Side-chain chemistry of a minibinder against a Tychonema PemK/MazF toxin

The site on this target, a PemK/MazF family toxin from a type II toxin-antitoxin system of an unclassified Tychonema, posed a mixed chemical problem. A binder had to cover isoleucine, leucine, methionine and proline side chains spread over strands and loops, while accommodating the serines, arginines and polar backbone among them.

Target sequence: MTLNSKRGEIWLVQLDPTRGQEIQKTRPAVIISSEMLSSIPMRIIIPVAKWQPKFQNRPFMIPIQRTEENGLDTDSVGNILQIRSVASERFVKCLG

Starting minibinder, 87 residues: DDDDDDLQELLARLRRHIDRAAAKFARQARRNGDADDVAELLRRFLRAVDRLVAAVQAYYANGRDDLDDALDRIVDDLDDDDDRRRH

Predicted starting complex, target first:
């Protein structure tokens, strides 16, 4: 499958479980890598989680409001402390 | 002749260095309480990723030696909070 993802898009991505053998999980993620990676079968992403009041003053929790265009179900945050590279085969579906 | 194996090894090497850079970024970002400082750290990380990709692409096209040293240097530059030099 050819990946045509772009910076700023939100995708459902299959992320590796943490140590401990969790079930394979799909989560929303924001692509932050530049077009330099367009020919490389990987992207740099930030995982997206639901917004919680405890996040509102943390500089590494970037607010992402739900819109019709970005496909999120609820207002969310991007946790840039969990920035990581992800192989192209793990990208499941573009949300927006 | 065996370009696919060489490419896969280069991609694995690139991924390892990106992961090391991401770990350095996360450590530095966690220590900062200011959003402007975290944003600058993120920009430095993203520039380092672009440099790592460029180095791998140049190596693939030209076959130069010492790719790991070049990649290590790019990642090590992320540790520079002040006047950081490797000796």
């Amino acid at each position: 499958m050819t990946l045509n993802s772009k910076r700023g898009e939100i995708w459902l991505v299959q992320l590796d479980p943490t140590r401990g053998q969790e079930i394979q999980k799909t989560r929303p993620a924001v692509i932050i890598s530049s077009e330099m990676l367009s020919s490389i079968p990987m992207r740099i992403i930030i995982p997206v989680a639901k917004w919680q009041p405890k996040f509102q003053n943390r500089p590494f929790m970037i607010p992402i409001q739900r819109t019709e265009e970005n496909g999120l179900d609820t207002d969310s945050v991007g946790n840039i402390l969990q920035i990581r590279s992800v192989a192209s085969e793990r990208f499941v579906k573009c949300l927006g | 002749d065996d370009d696919d194996d060489d490419l896969q090894e280069l991609l694995a090497r690139l991924r390892r260095h990106i992961d090391r850079a991401a770990a350095k970024f996360a450590r530095q970002a966690r220590r900062n309480g200011d959003a402007d400082d975290v944003a600058e750290l993120l920009r430095r990380f993203l520039r380092a990723v672009d440099r790592l990709v460029a180095a791998v692409q140049a190596y693939y096209a030209n076959g130069r030696d010492d790719l790991d040293d070049a990649l290590d240097r790019i990642v090590d530059d992320l540790d520079d909070d002040d006047d950081r030099r490797r000796h």

All structures were computed, and every verdict on binding was a prediction drawn from a modeled interface, with nothing measured. Below, target residues are marked as such, and all others belong to the binder.

On helix 1 of the starting design, L11, L14 and I18 covered target I40, P41, M42 and I44, R15 and D19 hydrogen-bonded to target S85, and F25 lay against target I80 and I83. On helix 2, V38 met target P59, while F45, L46 and V49 together covered target I32, I44 and I83. D50 hydrogen-bonded to target S34, and V53 rested on target M36 and L37. Each candidate was made from the template, meaning the best design so far, and compared with it.

The first candidate combined R20K and A22I in helix 1 with A35R in helix 2, and predicted binding was improved. Both alanines had only grazed the target. I22 now packed against target I83 and R84, while R35 lay on target P59 and hydrogen-bonded to the backbone of target Q56 and R58. Position 20 made no steady contact, and V49 loosened from target I44. The longer reach at 22 and 35 probably helped, and this candidate became the template.

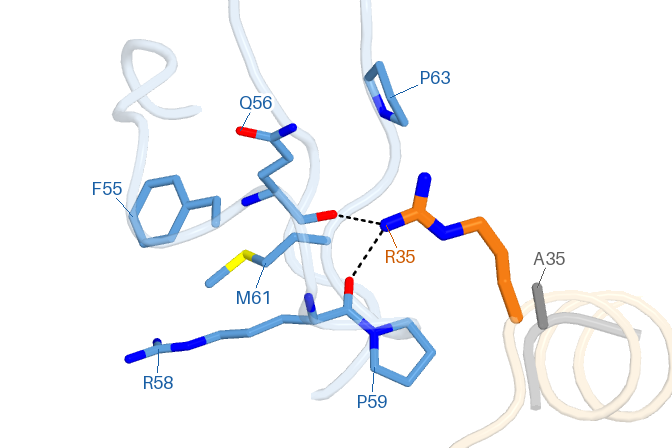
A35R near target Q56, R58 and P59, with the old side chain gray, the new one orange and target residues blue. Only one of the repeated predictions is pictured each time, with dashes for its possible hydrogen bonds; only those that persist from model to model count as bonds in the text.

With R15A, D50E, V56A and Q57R, the design was expected to be a much weaker binder, and it could not be placed reliably on the target. In the template, R15 hydrogen-bonded to target S85 and D50 to target S34. Removing one polar side chain and lengthening the other may have disturbed both helices at once.

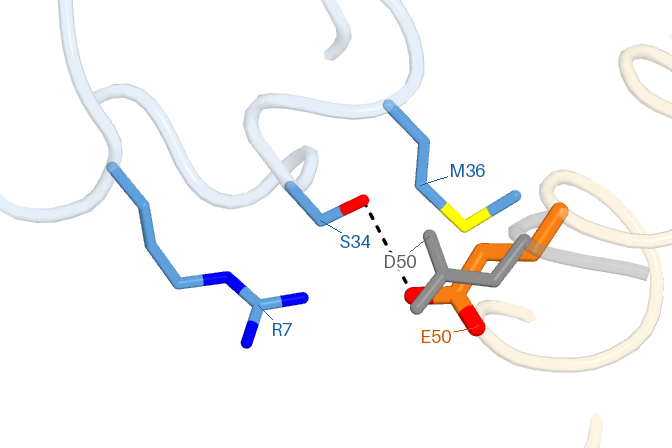
D50E beside target R7, S34 and M36.

N32R and G33A in the connecting loop, together with F45R and V53I, were computed to be unfavorable. The loop positions still only brushed target P59, and I53 added contact with target I40. Arginine at 45, however, gave up the phenylalanine's packing on target I44 and I83. Losing that nonpolar cover plausibly outweighed the gains, which included L42 meeting target I80.

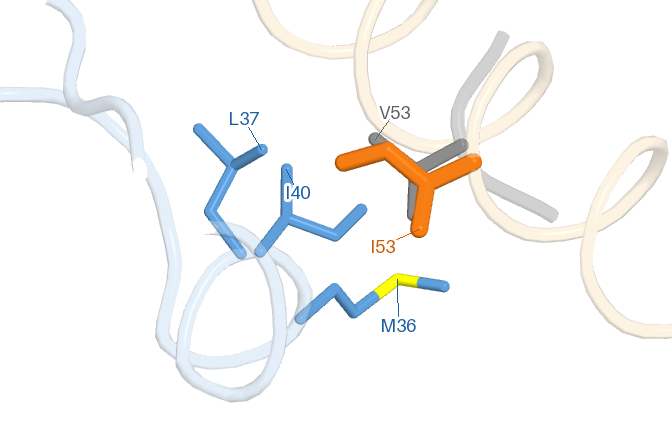
V53I with target M36, L37 and I40.

Predicted binding was greatly reduced by R15G, R35H, V38I and L46H, and no dependable complex emerged. Glycine tends to loosen a helix, histidine lacks the reach R35 used to find the target backbone, and L46H put a polar ring where leucine had met target I32. Any of these could have contributed.

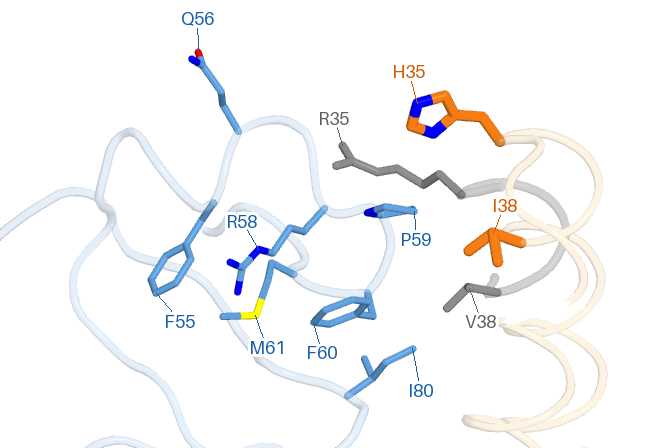
R35H and V38I near target R58, P59 and I80.

The candidate carrying R15H, R35Y and L42Q was a far poorer predicted binder, with no trustworthy bound arrangement. Both hydrogen-bonding arginines had become stiffer ring side chains. L42 had only lightly touched target I32 and I83, but a polar amide may have been costly in such oily surroundings.

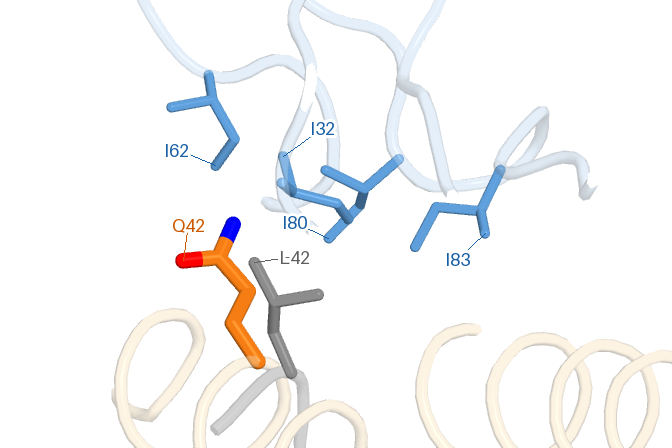
L42Q overlaid on the template's pose, among target I32, I62, I80 and I83.

I18N, F25I and R35K were computed to be strongly unfavorable, leaving the binder's position uncertain. Asparagine brought polarity near target M42 and I44, and isoleucine replaced the ring that had covered target I80 and I83. Lysine kept the charge at 35 but lacked arginine's broad array of hydrogen-bond donors. These possible costs could not be separated.

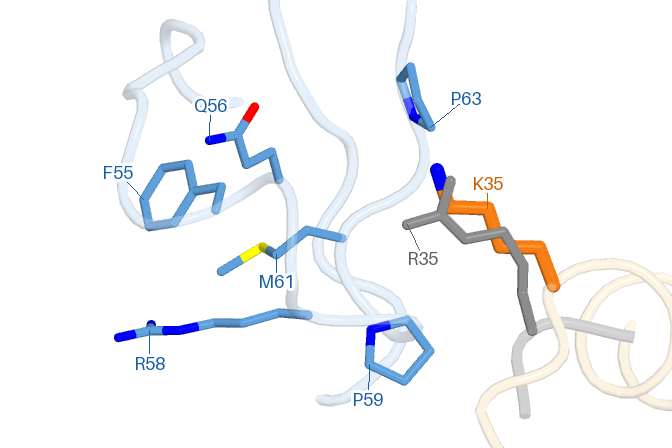
R35K beside target Q56, R58 and P59.

Next came I22L, D34I and L42W, which gave a much poorer predicted binder without a reliable pose. Leucine altered the branching of the side chain on target I83 and R84, and the loop lost an acidic residue near target P59. Tryptophan may have been too bulky for the space beside target I32 and I83.

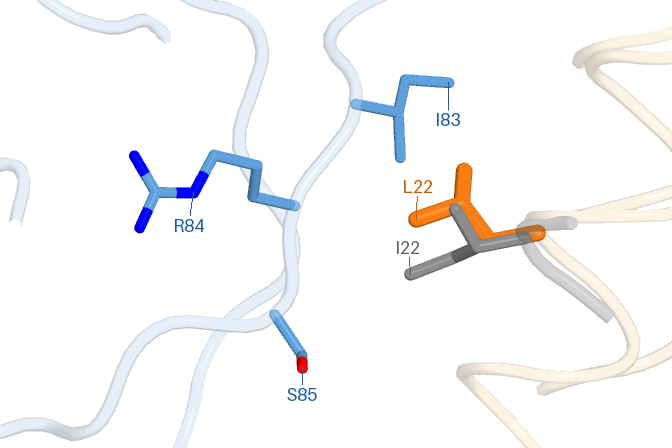
I22L superimposed on the template's pose, with target I83, R84 and S85.

L14R, I22L, G33D and D50Y sharply reduced predicted binding, and the complex could not be modeled with confidence. A charge replaced the leucine lying on target I40, and a large ring replaced the aspartate bonded to target S34. I22L had now appeared in two poor candidates, but always beside other plausible causes.

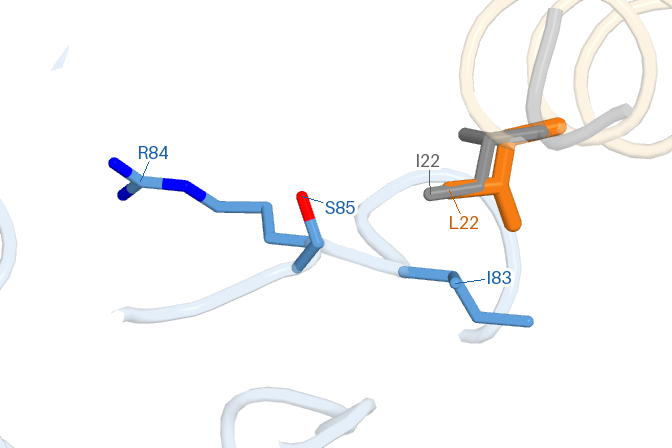
I22L near target I83, R84 and S85, with this variant laid onto the template's pose.

A weaker binder was expected from L11E, R15A and F45L. E11 kept contact with target P41 but lost target I40. A15 lost the hydrogen bond to target S85 and only skimmed target M42, while L45 left target I44 and scarcely reached target I83. The interface thinned but persisted, suggesting that R15A alone did not explain the earlier loss of a reliable pose.

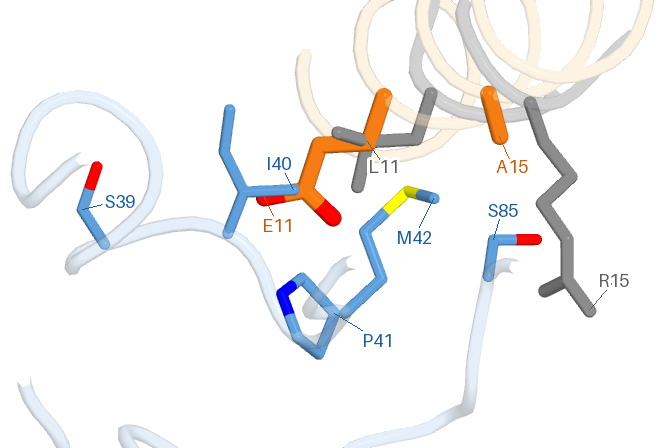
L11E and R15A with target I40, P41, M42 and S85.

The combination of R30Q, V53P and A54S was a poorer predicted binder. Q30 settled on target L81, and P53 still met target M36 and L37. D50 exchanged its hydrogen bond to target S34 for a salt bridge with target R7, D19 lost target S85, and V49 replaced F45 against target I44. Proline, which interrupts helical hydrogen bonding, may have shifted how the binder sat.

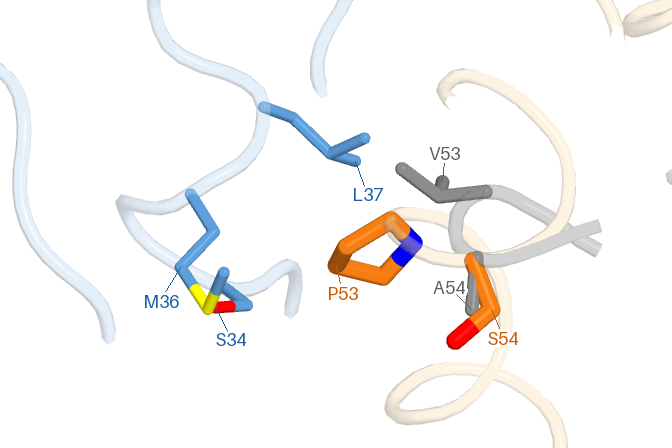
V53P and A54S beside target S34, M36 and L37.

G33M, R35W, F45V and D50N were computed to be highly unfavorable, and no convincing pose was found. Valine was probably too short to span target I44 and I83 as F45 had. The template's hydrogen bonds from R35 and D50, far apart along helix 2, were put at risk at the same time.

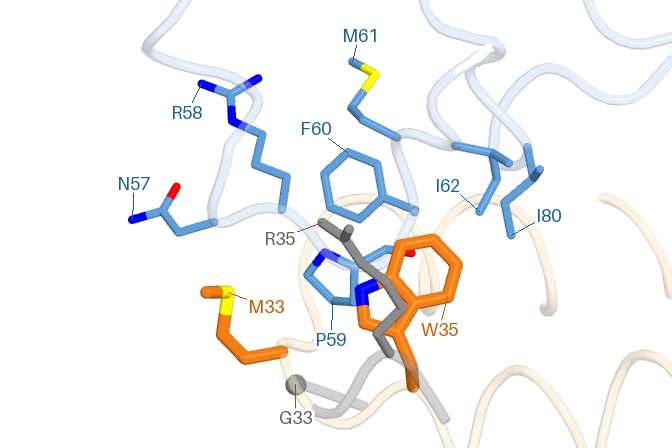
R35W and G33M overlaid on the template's pose, near target R58, P59 and I62.

Predicted binding fell steeply with D19N, I22M, L42R and F45D. No secure placement was obtained, so only the template's contacts offered clues. Positions 42 and 45 faced the patch formed by target I32, I44 and I83, where charged groups would likely shed water and receive little from the target in return.

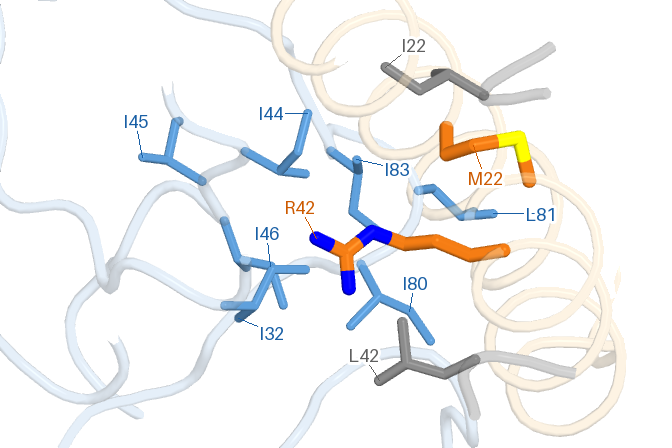
L42R and I22M laid onto the template's pose, with target I32, I44, I80 and I83.

A26Y, R30L, R35W and V38W yielded a design expected to bind far more weakly, with its orientation unresolved. The original residues had lain near target P59, I80 and L81. Although that surface is hydrophobic, three large aromatics may have overcrowded it, and the arginine that bonded to the target backbone was gone.

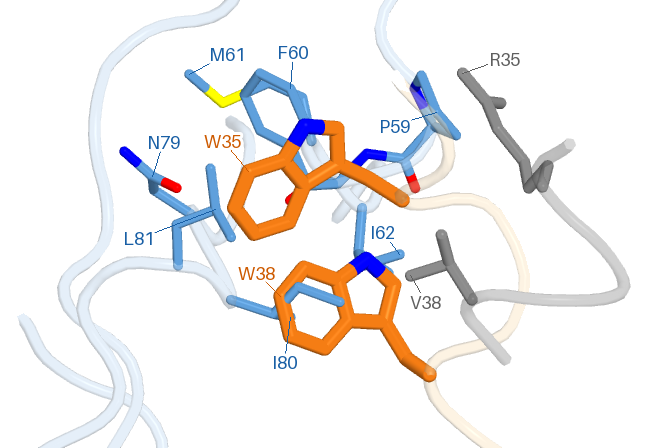
R35W and V38W superimposed on the template's pose, near target P59, I62 and I80.

For R30Q, V49I and A54D, predicted binding was reduced. Q30 moved onto target L81 and D54 onto target M36, while I49 remained at the fringe of target L37 and I44. The contacts did not explain the decline, though a carboxylate against methionine may have been a poor match.

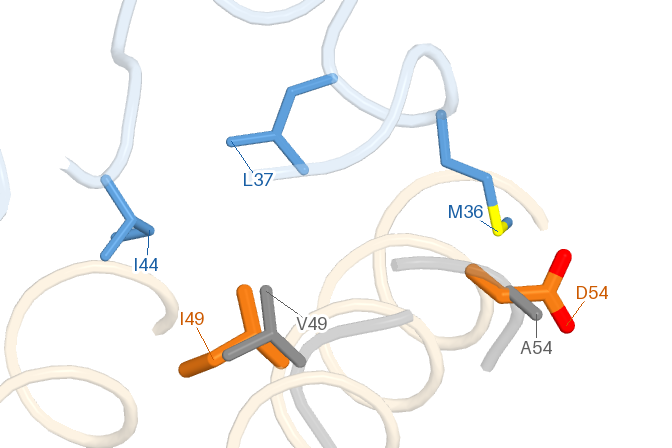
V49I and A54D with target M36, L37 and I44.

A much poorer predicted binder resulted from R15V, I18M, G33M and R35W. V15 and M18 packed against target M42, W35 lay on target P59 and I62, and Q57 gained a hydrogen bond to the backbone of target M36. Missing were the arginines' hydrogen bonds to target S85 and to the backbone of target Q56 and R58. Nonpolar packing apparently did not make up for them.

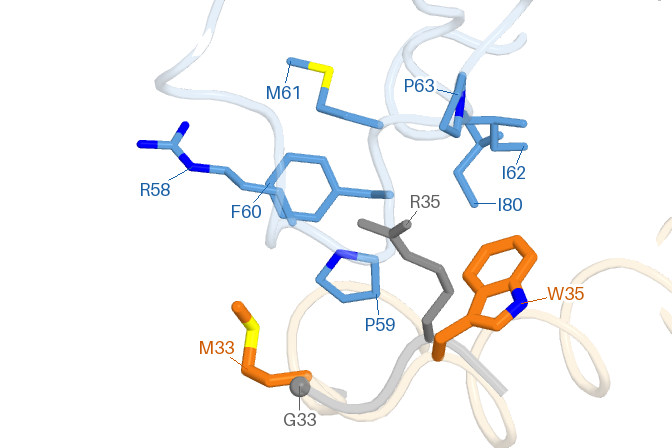
R35W and G33M beside target R58, P59 and I62.

D5E, L7R and R13K in helix 1, with Q57F in helix 2, were computed to be favorable. The helix 1 positions had no steady target contact before or after. Whereas Q57 had only grazed target M36, F57 packed against target I40, and elsewhere R30 closed onto target L81. An aromatic ring extending the hydrophobic interface was the likeliest explanation, although it was not tested alone. All four substitutions entered the template.

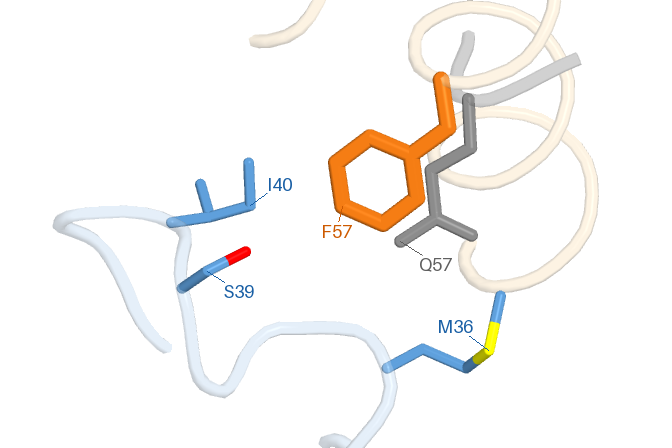
Q57F near target M36, S39 and I40.

The candidate with D1S, A26K, R30A and V38I was expected to be a stronger binder. Where alanine had hardly reached target L81, K26 ran along target L81, Q82 and I83 and hydrogen-bonded to the backbone of target I83. Lysine's hydrocarbon stem and polar tip seemed suited to that stretch. I38 covered target P59 as well as target I80, and R35 gained target I62. A30 largely withdrew from target L81, and S1 made no steady contact. This became the template.

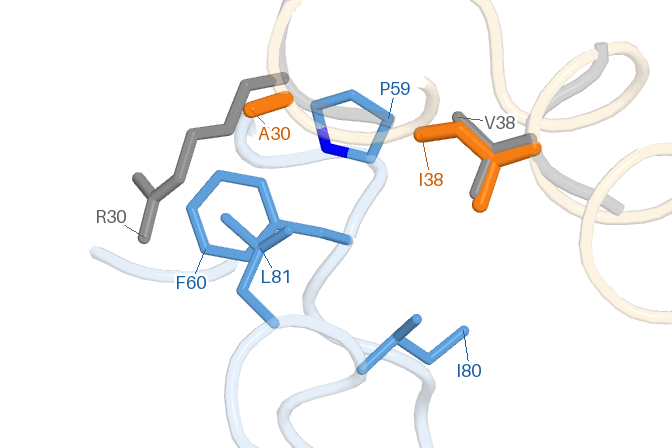
V38I and R30A with target P59, F60, I80 and L81.

F25M, K26R, G33P and D50K reduced predicted binding. R26 kept the lysine's contacts and added a hydrogen bond to the backbone of target L81, but M25 lost target I83. K50 no longer bonded to target S34, and V53 came away from target M36 and L37. Those losses probably outweighed any benefit at 26.

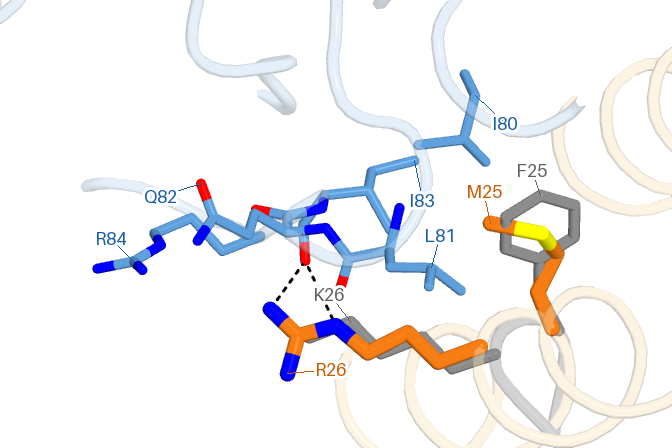
K26R and F25M beside target I80, L81, Q82 and I83.

A30E, I38L, F45W and F57I made a poorer predicted binder. E30 stayed marginal to target L81, and L38 added target F60. However, W45 held no steady contact where phenylalanine had covered target I44 and I83, and I57 lost target I40. Both replacements were hydrophobic, so shape appeared to matter as well.

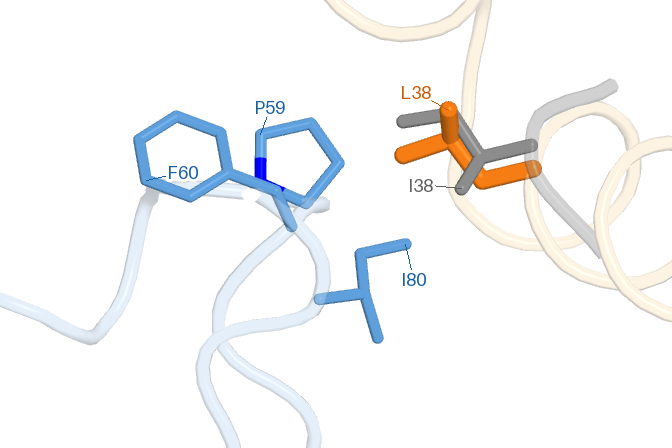
I38L with target P59, F60 and I80.

The best design overall was the template formed by D1S, A26K, R30A and V38I, which also inherited D5E, L7R, R13K, R20K, A22I, A35R and Q57F. It was a far better predicted binder than the starting design, and its interface was modeled with confidence.

Final sequence: SDDDEDRQELLAKLRRHIDKAIAKFKRQAARNGDRDDIAELLRRFLRAVDRLVAAVFAYYANGRDDLDDALDRIVDDLDDDDDRRRH

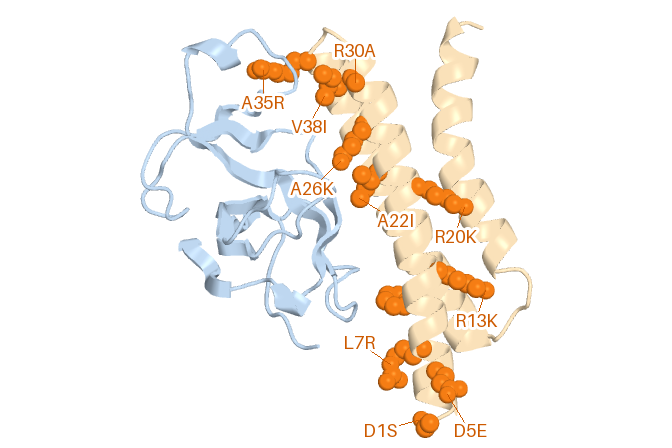
The final complex, with the target pale blue, the binder pale orange and side chains that differ from the start as orange spheres.

Because substitutions always came in groups, preferences at single positions remained inferences. The predictions favored a continuous hydrophobic face across both helices. L11, L14 and F57 gathered around target I40, while I18, F45 and V49 covered target I44. F25 spanned target I80 and I83, I22 lay on target R84 and S85, and I38 met target P59 and I80. L46 on target I32 and V53 on target M36 and L37 completed the face. Every candidate that replaced F45 fared worse, whether the new residue was smaller, larger or charged.

Around that face, the predictions favored long basic side chains that could both pack and donate hydrogen bonds: R15 to target S85, K26 to the backbone of target I83, and R35 to the backbone of target R58, P59 and M61. They also favored keeping the short aspartates D19 and D50, which paired with target S85 and S34 respectively. They disfavored candidates that put charged or polar groups into the hydrophobic face, placed proline within helix 2, crowded large aromatics around target P59, or gave up the arginine at 15 or 35.